Side-chain replacements in a minibinder against a Mesorhizobium transcriptional repressor

A protein surface that mixes nonpolar and aromatic side chains with charges of both signs asks two things of a binder: it must fit the nonpolar groups closely, and it must compensate any polar group that it takes away from water. The site considered here is such a surface. It belongs to a transcriptional repressor from Mesorhizobium sp. VK22E, and the sequence used may be just one domain of that protein. All structures and binding outcomes below come from computation, not from experiment.

Target sequence: MIFRPTDEKPSSCSQKLTRNQRLVLEAIEQATRPIGAYDILKKLHSLGLRSPIQVYRATEKLIAYGTIHRVEKLNAFVPCSHLHPQGRHLTVLAVCDCCGKVMELHDGAMEKEINQLAGRANLTVTDSTLEVNVLCADCAGR

Starting binder, 76 residues: SRRRRKLRRLLAFLGLELTPAQEEELVRLAEEYRAAKGDPAAAARVRDEFKARVLRYLGDYISQEDAEEVAEEVAD

Modelled complex:
């Protein structure tokens, strides 16, 4: 029980999604694992969403809304499990090397350190994502 | 640049890599298209060239209709 069980995904944002955005979000949420672009496209082909560009644009909007995360290590997407705090934030995506589970983590102290580091170089942080290879508790105990 | 970052995200989504020369050419056309938006005739000519080049490099993965959307997305 590493992730927050109450889903704080903003339902009002979901209510304002276009059809394509809703279909893509539902495909990502229904997947039991991080799902890549072509698997999304395959799932939605029978529903008439066959353009990879339309899927791409939908994922870009969903990322901007904070409803999904891109997992760069997997070239795949996962649902966001936490409502983003107001202001600048750090999202940590822990990817299990054994089972591929992705867990979303947050830490204010790490966020402050990153902002301070950037500030020393006269940079302003606009977004922060850290991907970490881990061994999850289920895989570590097994 | 912003145009290059947008192009690279699109290519990563498609699972593709272009040569550096191909990538630079598309970035140049995207910047030209964005710069031409104040002149409709110039914008149309650059858009058509940009769209044709997108189809040349990505046409195995996208339709002609998609190529215009790519041009708009990358130049935006």
């Amino acid at each position: 029980m590493i992730f927050r069980p109450t889903d704080e995904k903003p339902s009002s944002c979901s209510q304002k999604l276009t059809r394509n955005q809703r279909l893509v979000l539902e495909a990502i949420e229904q997947a039991t694992r991080p799902i890549g672009a072509y698997d999304i496209l395959k799932k939605l082909h029978s529903l008439g969403l066959r353009s990879p560009i339309q899927v791409y644009r939908a994922t870009e909007k969903l990322i901007a809304y904070g409803t999904i995360h891109r997992v760069e290590k997997l070239n795949a997407f996962v649902p966001c499990s936490h409502l983003h705090p107001q202001g600048r934030h750090l999202t940590v995506l822990a990817v299990c090397d054994c089972c591929g589970k992705v867990m979303e983590l947050h830490d204010g102290a790490m966020e402050k350190e990153i902002n301070q580091l950037a500030g020393r170089a006269n940079l302003t942080v606009t977004d922060s994502t850290l991907e970490v290879n881990v061994l999850c508790a289920d895989c570590a105990g097994r | 640049s912003r145009r290059r970052r947008k192009l690279r995200r699109l290519l990563a989504f498609l699972g593709l890599e272009l040569t550096p020369a191909q990538e630079e050419e598309l970035v140049r056309l995207a910047e030209e298209y964005r710069a031409a938006k104040g002149d409709p005739a110039a914008a149309a000519r650059v858009r058509d060239e940009f769209k044709a080049r997108v189809l040349r490099y990505l046409g195995d993965y996208i339709s002609q209709e998609d190529a215009e959307e790519v041009a708009e997305e990358v130049a935006d």

The site is largely helical, with target A37 and Y38 lying near a helix that carries P52, I53, V55, Y56, R57 and E60. Target S51 sits in a loop, and R70, N75 and F77 lie on strands. The binder meets this surface mainly with helices 1 and 4. Every replacement is in the binder, and each mutant is built from and compared with the current lead, which at first is the starting design.

Mutant 1. V70R replaces a helix 4 valine that rests against target I53. For this variant, the predicted strength of binding shrinks sharply. No reliable bound arrangement emerges, so its contacts are unknown. A long, charged arginine is probably a poor partner for the isoleucine, and it may also be repelled by target R57 on the same helix. The starting design remains the lead.

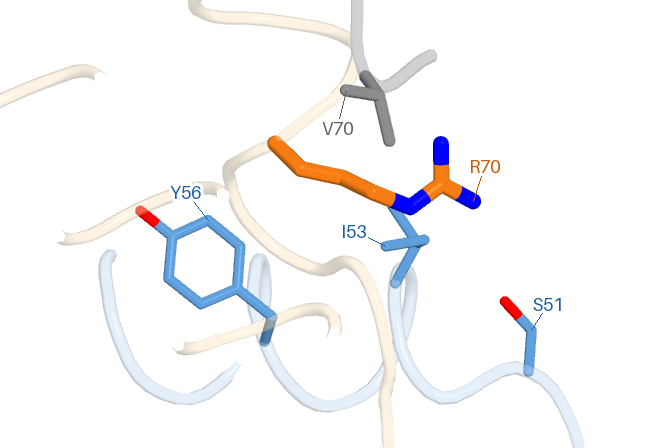
V70R superimposed on the lead's pose near target S51, I53 and Y56, with the old side chain in gray, the new one in orange and target residues in blue. These views use one predicted model apiece and draw its polar contacts as dashes; the text counts only contacts that most of the models share.

Mutant 2. R9V removes a helix 1 arginine that forms a salt bridge with target E60 but also lies near the like charge of target R70. The mutant looks like a step backward in predicted binding and is set aside. V9 touches target Y56 and has neither electrostatic interaction. The lost salt bridge seems to outweigh both the new nonpolar contact and the relief from repulsion.

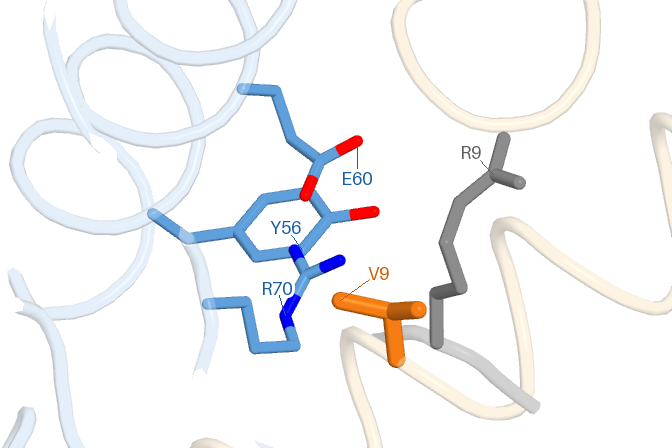
R9V with target Y56, E60 and R70.

Mutant 3. L14A+E69Q alters both contacting helices. In helix 1, L14 lies against target P52 and has a backbone hydrogen bond with Y38, while in helix 4, E69 hydrogen-bonds to target Q54 and pairs with R57. As a result of these replacements, predicted affinity decreases, and the lead is unchanged. A14 still reaches P52 but loses the hydrogen bond, and Q69 only grazes target I53, Q54 and R57. Binder L10 gains a contact with I53, apparently too little to compensate. Either the shorter side chain at 14 or the missing charge at 69 could be responsible.

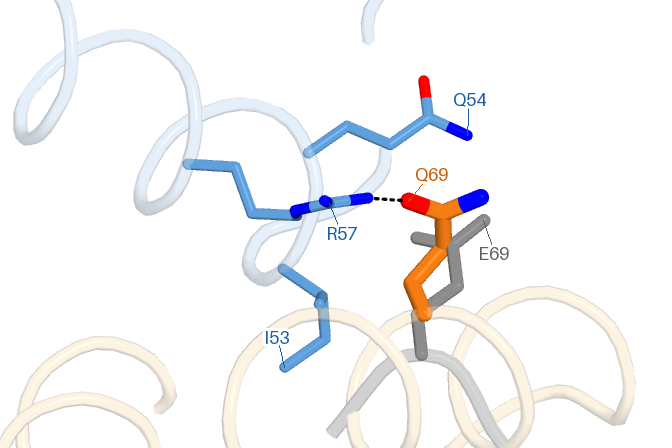
E69Q with target I53, Q54 and R57.

Mutant 4. L14E puts an acid in place of the same leucine, beside target P52 and Y38. In this binder, L14E greatly reduces predicted binding and is discarded. The complex cannot be modelled with confidence. A proline ring offers no partner for a carboxylate, so the likely cost is that of stripping water from a charge without compensation.

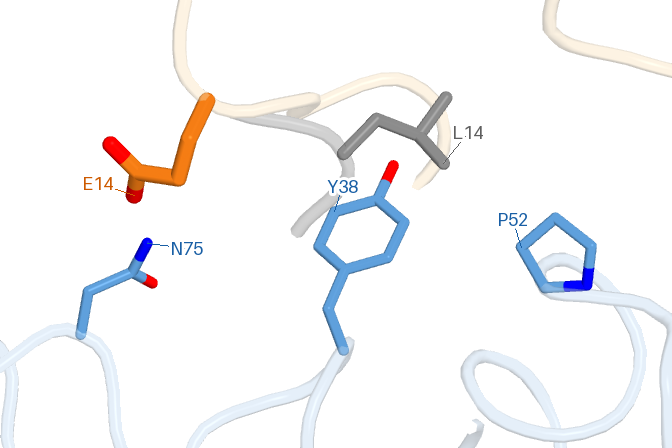
L14E superimposed on the lead's pose, with target Y38, P52 and N75.

Mutant 5. F13I+Y61E+I62K changes a helix 1 phenylalanine that contacts target A37, V55, Y56 and F77, along with two loop residues. Of these, Y61 brushes target Y38 and P52, and I62 leans on I53. For this variant, the computed strength of binding falls steeply, and none of the replacements is kept. Its placement on the target is uncertain. Isoleucine, which branches close to the backbone, may fit the phenylalanine's space badly, and the loop brings new charges toward nonpolar surface, but these effects cannot be separated.

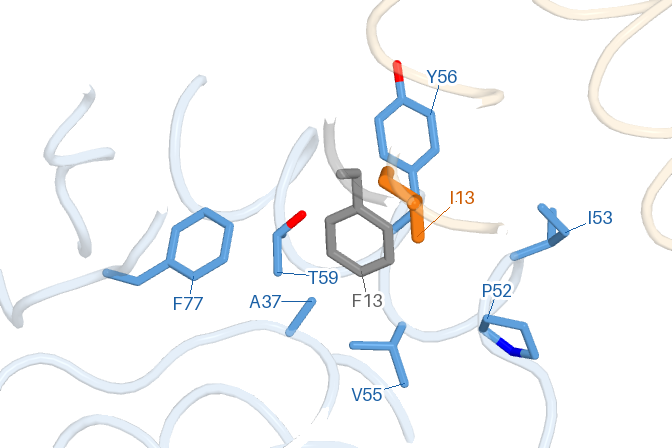
F13I superimposed on the lead's pose, with target A37, P52, I53, V55, Y56, T59 and F77.

Mutant 6. F13E+A52F+E69D again replaces the phenylalanine in that hydrophobic patch. It also enlarges binder A52, a helix 3 residue with no lasting target contact, and shortens the glutamate that reaches target Q54 and R57. The mutant looks like a long step backward in the predictions and is dropped. No trustworthy pose is found. A carboxylate among nonpolar side chains is the most obvious liability, although the other two replacements may contribute.

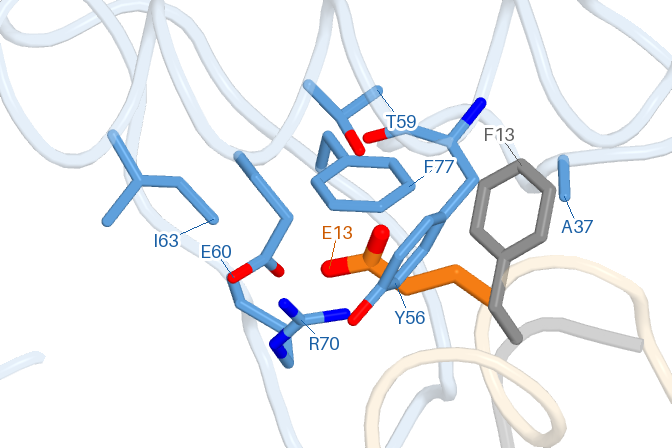
F13E superimposed on the lead's pose, with target A37, Y56, T59, E60, I63, R70 and F77.

Mutant 7. L10F+L14R replaces two leucines a turn apart on helix 1, the first touching target Y56 and the second P52 and Y38. With this pair, expected affinity decreases greatly, so the starting design stays the lead. The model does not settle on a binding mode. The phenyl ring may crowd Y56, or arginine may be as unsuitable beside P52 as glutamate appears to be.

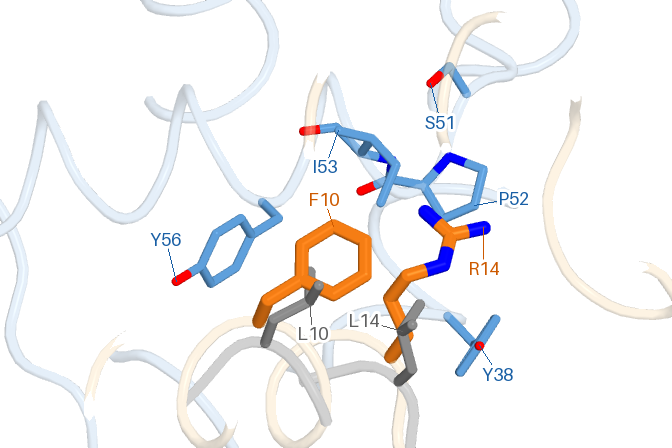
L14R and L10F superimposed on the lead's pose, with target Y38, S51, P52, I53 and Y56.

Mutant 8. A12R lengthens a helix 1 alanine that has only glancing contact with target N75. In this binder, A12R boosts predicted binding, and the mutant becomes the current lead. R12 forms a salt bridge with target E72, donates a hydrogen bond to that residue's backbone and has a backbone hydrogen bond with N75. The gain probably comes from reaching polar partners that alanine is too short to engage.

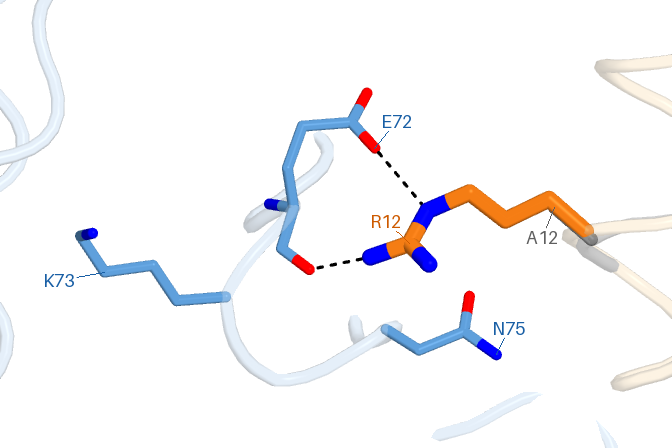
A12R with target E72, K73 and N75.

Mutant 9. L10I+F13L+L14M exchanges three nonpolar residues of helix 1. In the lead, L10 touches target Y56, F13 contacts A37, V55, Y56 and F77, and L14 has its backbone hydrogen bond with Y38. For this variant, the predicted strength of binding grows, and all three replacements join R12 in the current lead. I10 now touches I53 as well as Y56, and L13 sits against A37, P52 and Y56. M14 keeps the hydrogen bond while resting on Y38 and P52. Elsewhere, binder R9 trades target E60 for E72 and presses close to the like-charged R70, binder D66 leaves I53, and binder E69 loses a backbone hydrogen bond with R57. A better overall fit of the nonpolar face is plausible, but no one replacement can be credited.

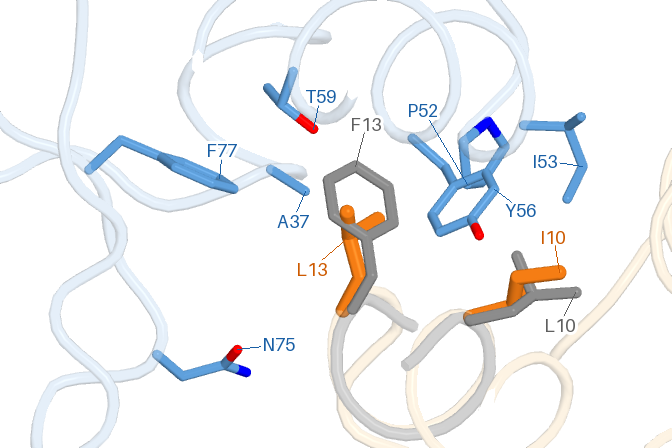
F13L and L10I with target A37, P52, I53, Y56, T59, N75 and F77.

Mutant 10. Y57F+A71L changes binder residues in helices 3 and 4, neither of which touches the target consistently. The mutant looks like an improvement in predicted binding and is carried forward as the current lead. F57 and L71 also lack stable target contacts, so the interface does not explain the gain. Better packing within the binder is one untested possibility.

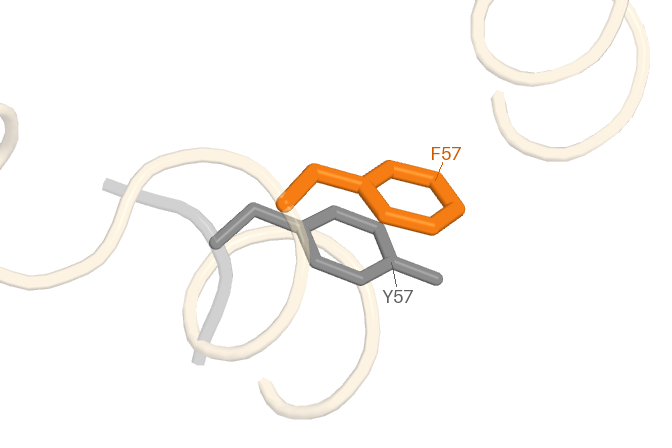
Y57F, with no target residue near enough to be drawn.

Mutant 11. E73W replaces a helix 4 glutamate that, in the current lead, lies along target Y56 and forms a salt bridge with R57. As a result of E73W, computed affinity drops steeply, and the glutamate is retained. No dependable complex is obtained. Tryptophan cannot pair with the arginine's charge, and its bulk may be hard to accommodate beside Y56.

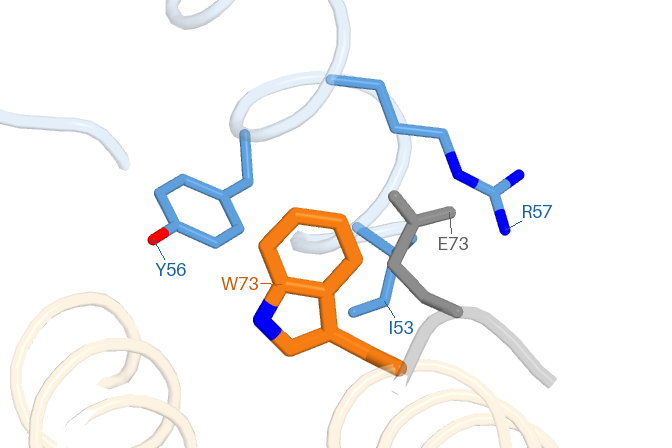
E73W with target I53, Y56 and R57.

Mutant 12. I10W+E69N replaces the isoleucine touching target I53 and Y56, together with the glutamate that now hydrogen-bonds to target S51 and rests on I53. In this binder, the pair strongly reduces predicted binding and is not adopted. The bound geometry is unresolved. Tryptophan may be too large for position 10, and asparagine may be too short to span I53 and reach S51.

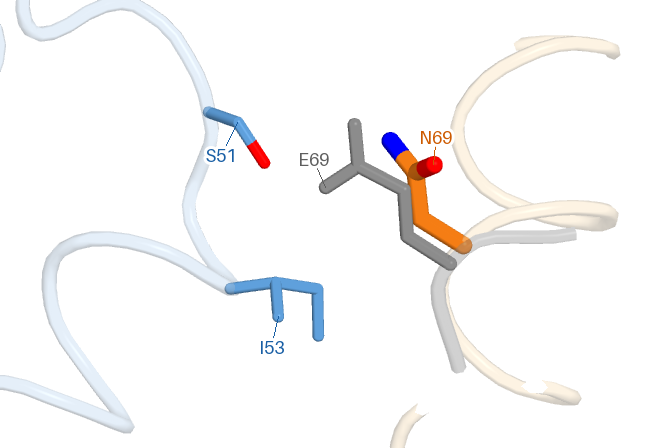
E69N superimposed on the lead's pose, with target S51 and I53.

Mutant 13. E73D shortens the glutamate beside target Y56 and R57 by one methylene group while keeping its charge. For this variant, the expected strength of binding shrinks drastically, and the lead stands. There is again no credible pose. Taken with E73W, this suggests that the position needs both charge and reach, with a chain that lies along Y56 and delivers a carboxylate to R57. Aspartate's lower helix propensity may add to the cost.

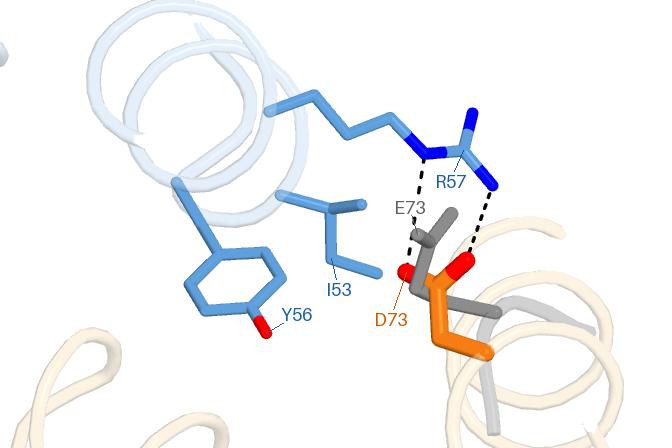
E73D with target I53, Y56 and R57.

Mutant 14. R12V removes the arginine that, in the current lead, hydrogen-bonds to the backbone of target E72 and engages N75 through side-chain contact and a backbone hydrogen bond. The mutant looks like a major setback for predicted binding, so R12 stays. V12 only skims N75, and binder M14 loses its side-chain contact with target Y38. Like the original alanine, valine seems to lack the length and hydrogen-bond donors that this polar edge rewards.

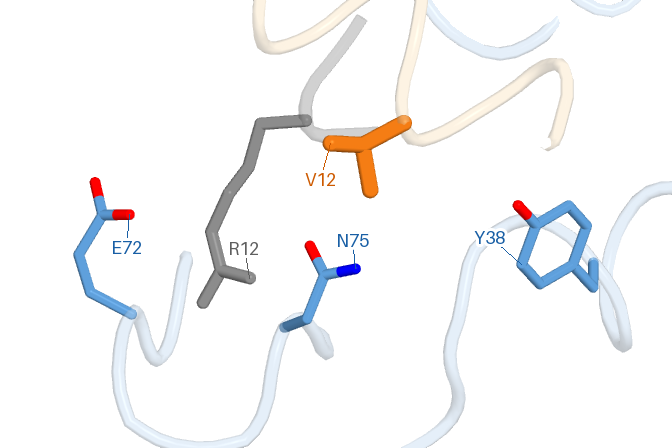
R12V with target Y38, E72 and N75.

Mutant 15. K6E+E69H reverses the charge of a helix 1 lysine that lies against target Y56, and replaces the glutamate contacting S51 and I53. As a result, modelled affinity decreases sharply, and both replacements are rejected. The binder cannot be placed with any assurance. E6 may be repelled by target E60, a helical turn from Y56, and histidine may not reproduce the hydrogen bond to S51. Either could account for the loss.

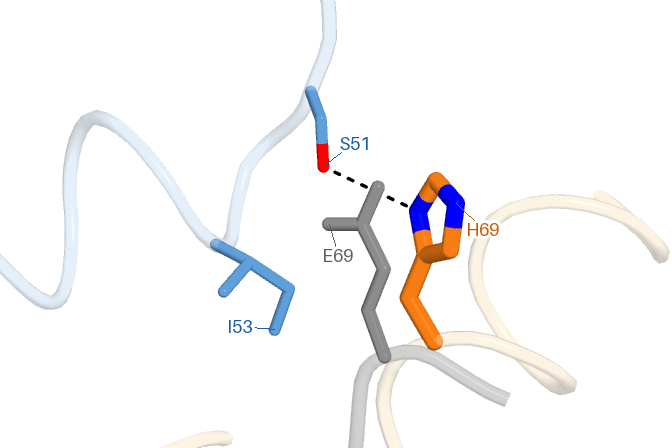
E69H with target S51 and I53.

Mutant 16. I10E+G15D+E69Q replaces the isoleucine against target I53 and Y56, a loop glycine that lightly touches N75, and the glutamate at S51 and I53. In this binder, the combination greatly reduces predicted binding, leaving the lead as it is. No convincing docked structure results. A charge at the nonpolar contact of position 10 is a likely cause, though loss of the flexible glycine or of the charge at 69 may also matter.

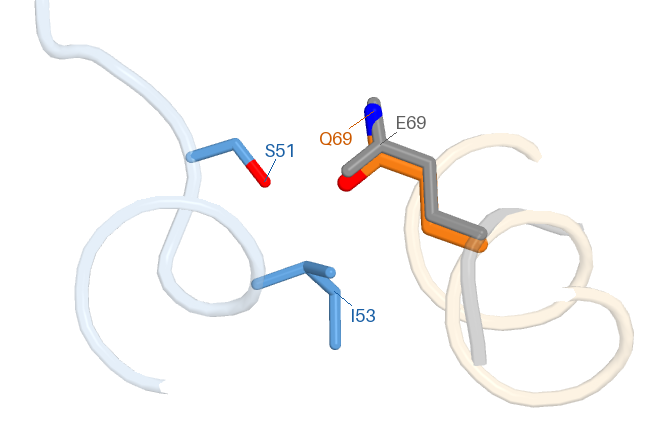
E69Q superimposed on the lead's pose, with target S51 and I53.

The best design overall is mutant 10, which differs from the start by L10I+A12R+F13L+L14M+Y57F+A71L. It is predicted to bind far better than the starting design, and its interface is modelled with confidence.

Final binder: SRRRRKLRRILRLMGLELTPAQEEELVRLAEEYRAAKGDPAAAARVRDEFKARVLRFLGDYISQEDAEEVLEEVAD

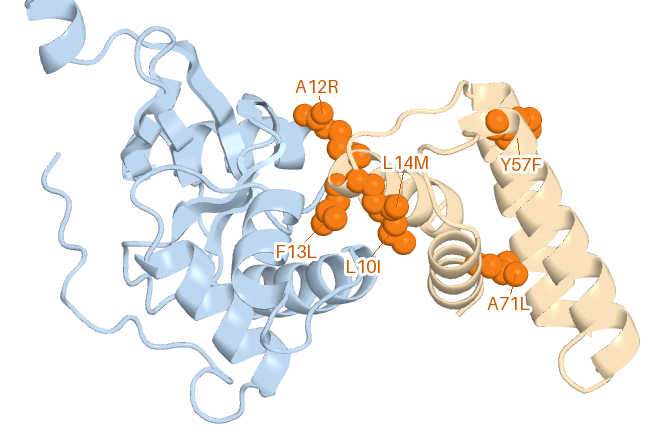
The whole final complex, with the target in pale blue, the binder in pale orange and the side chains that differ from the start as orange spheres.

Against this target, the predictions favor a nonpolar face on helix 1 made of medium-sized side chains. In the final design, I10 covers target I53 and Y56, L13 meets A37, P52, V55 and Y56, and M14 lies on Y38 and P52, although these three are supported only as a set. Around that face, the predictions favor long polar side chains. The best evidence is for arginine at binder position 12, reaching target E72 and N75, and glutamate at 73, running along target Y56 to R57.

Binder E69, at target S51 and I53, also appears worth keeping, since every mutant that changes it fares worse, though always with other replacements present. Arginine is preferred to valine at binder position 9 in the starting design, but its salt bridge is absent from the final model. Binder K6 and D66 complete the contact at target Y56 and P52, and the pair F57 and L71 is favored without consistently touching the target.

The predictions argue against a charge at binder position 14, arginine at 70, a short nonpolar residue at 12, and either a shorter acid or a bulky ring at 73. Less directly, because the evidence comes from combined replacements, they also disfavor acids at 10 and 13 and large aromatics at 10.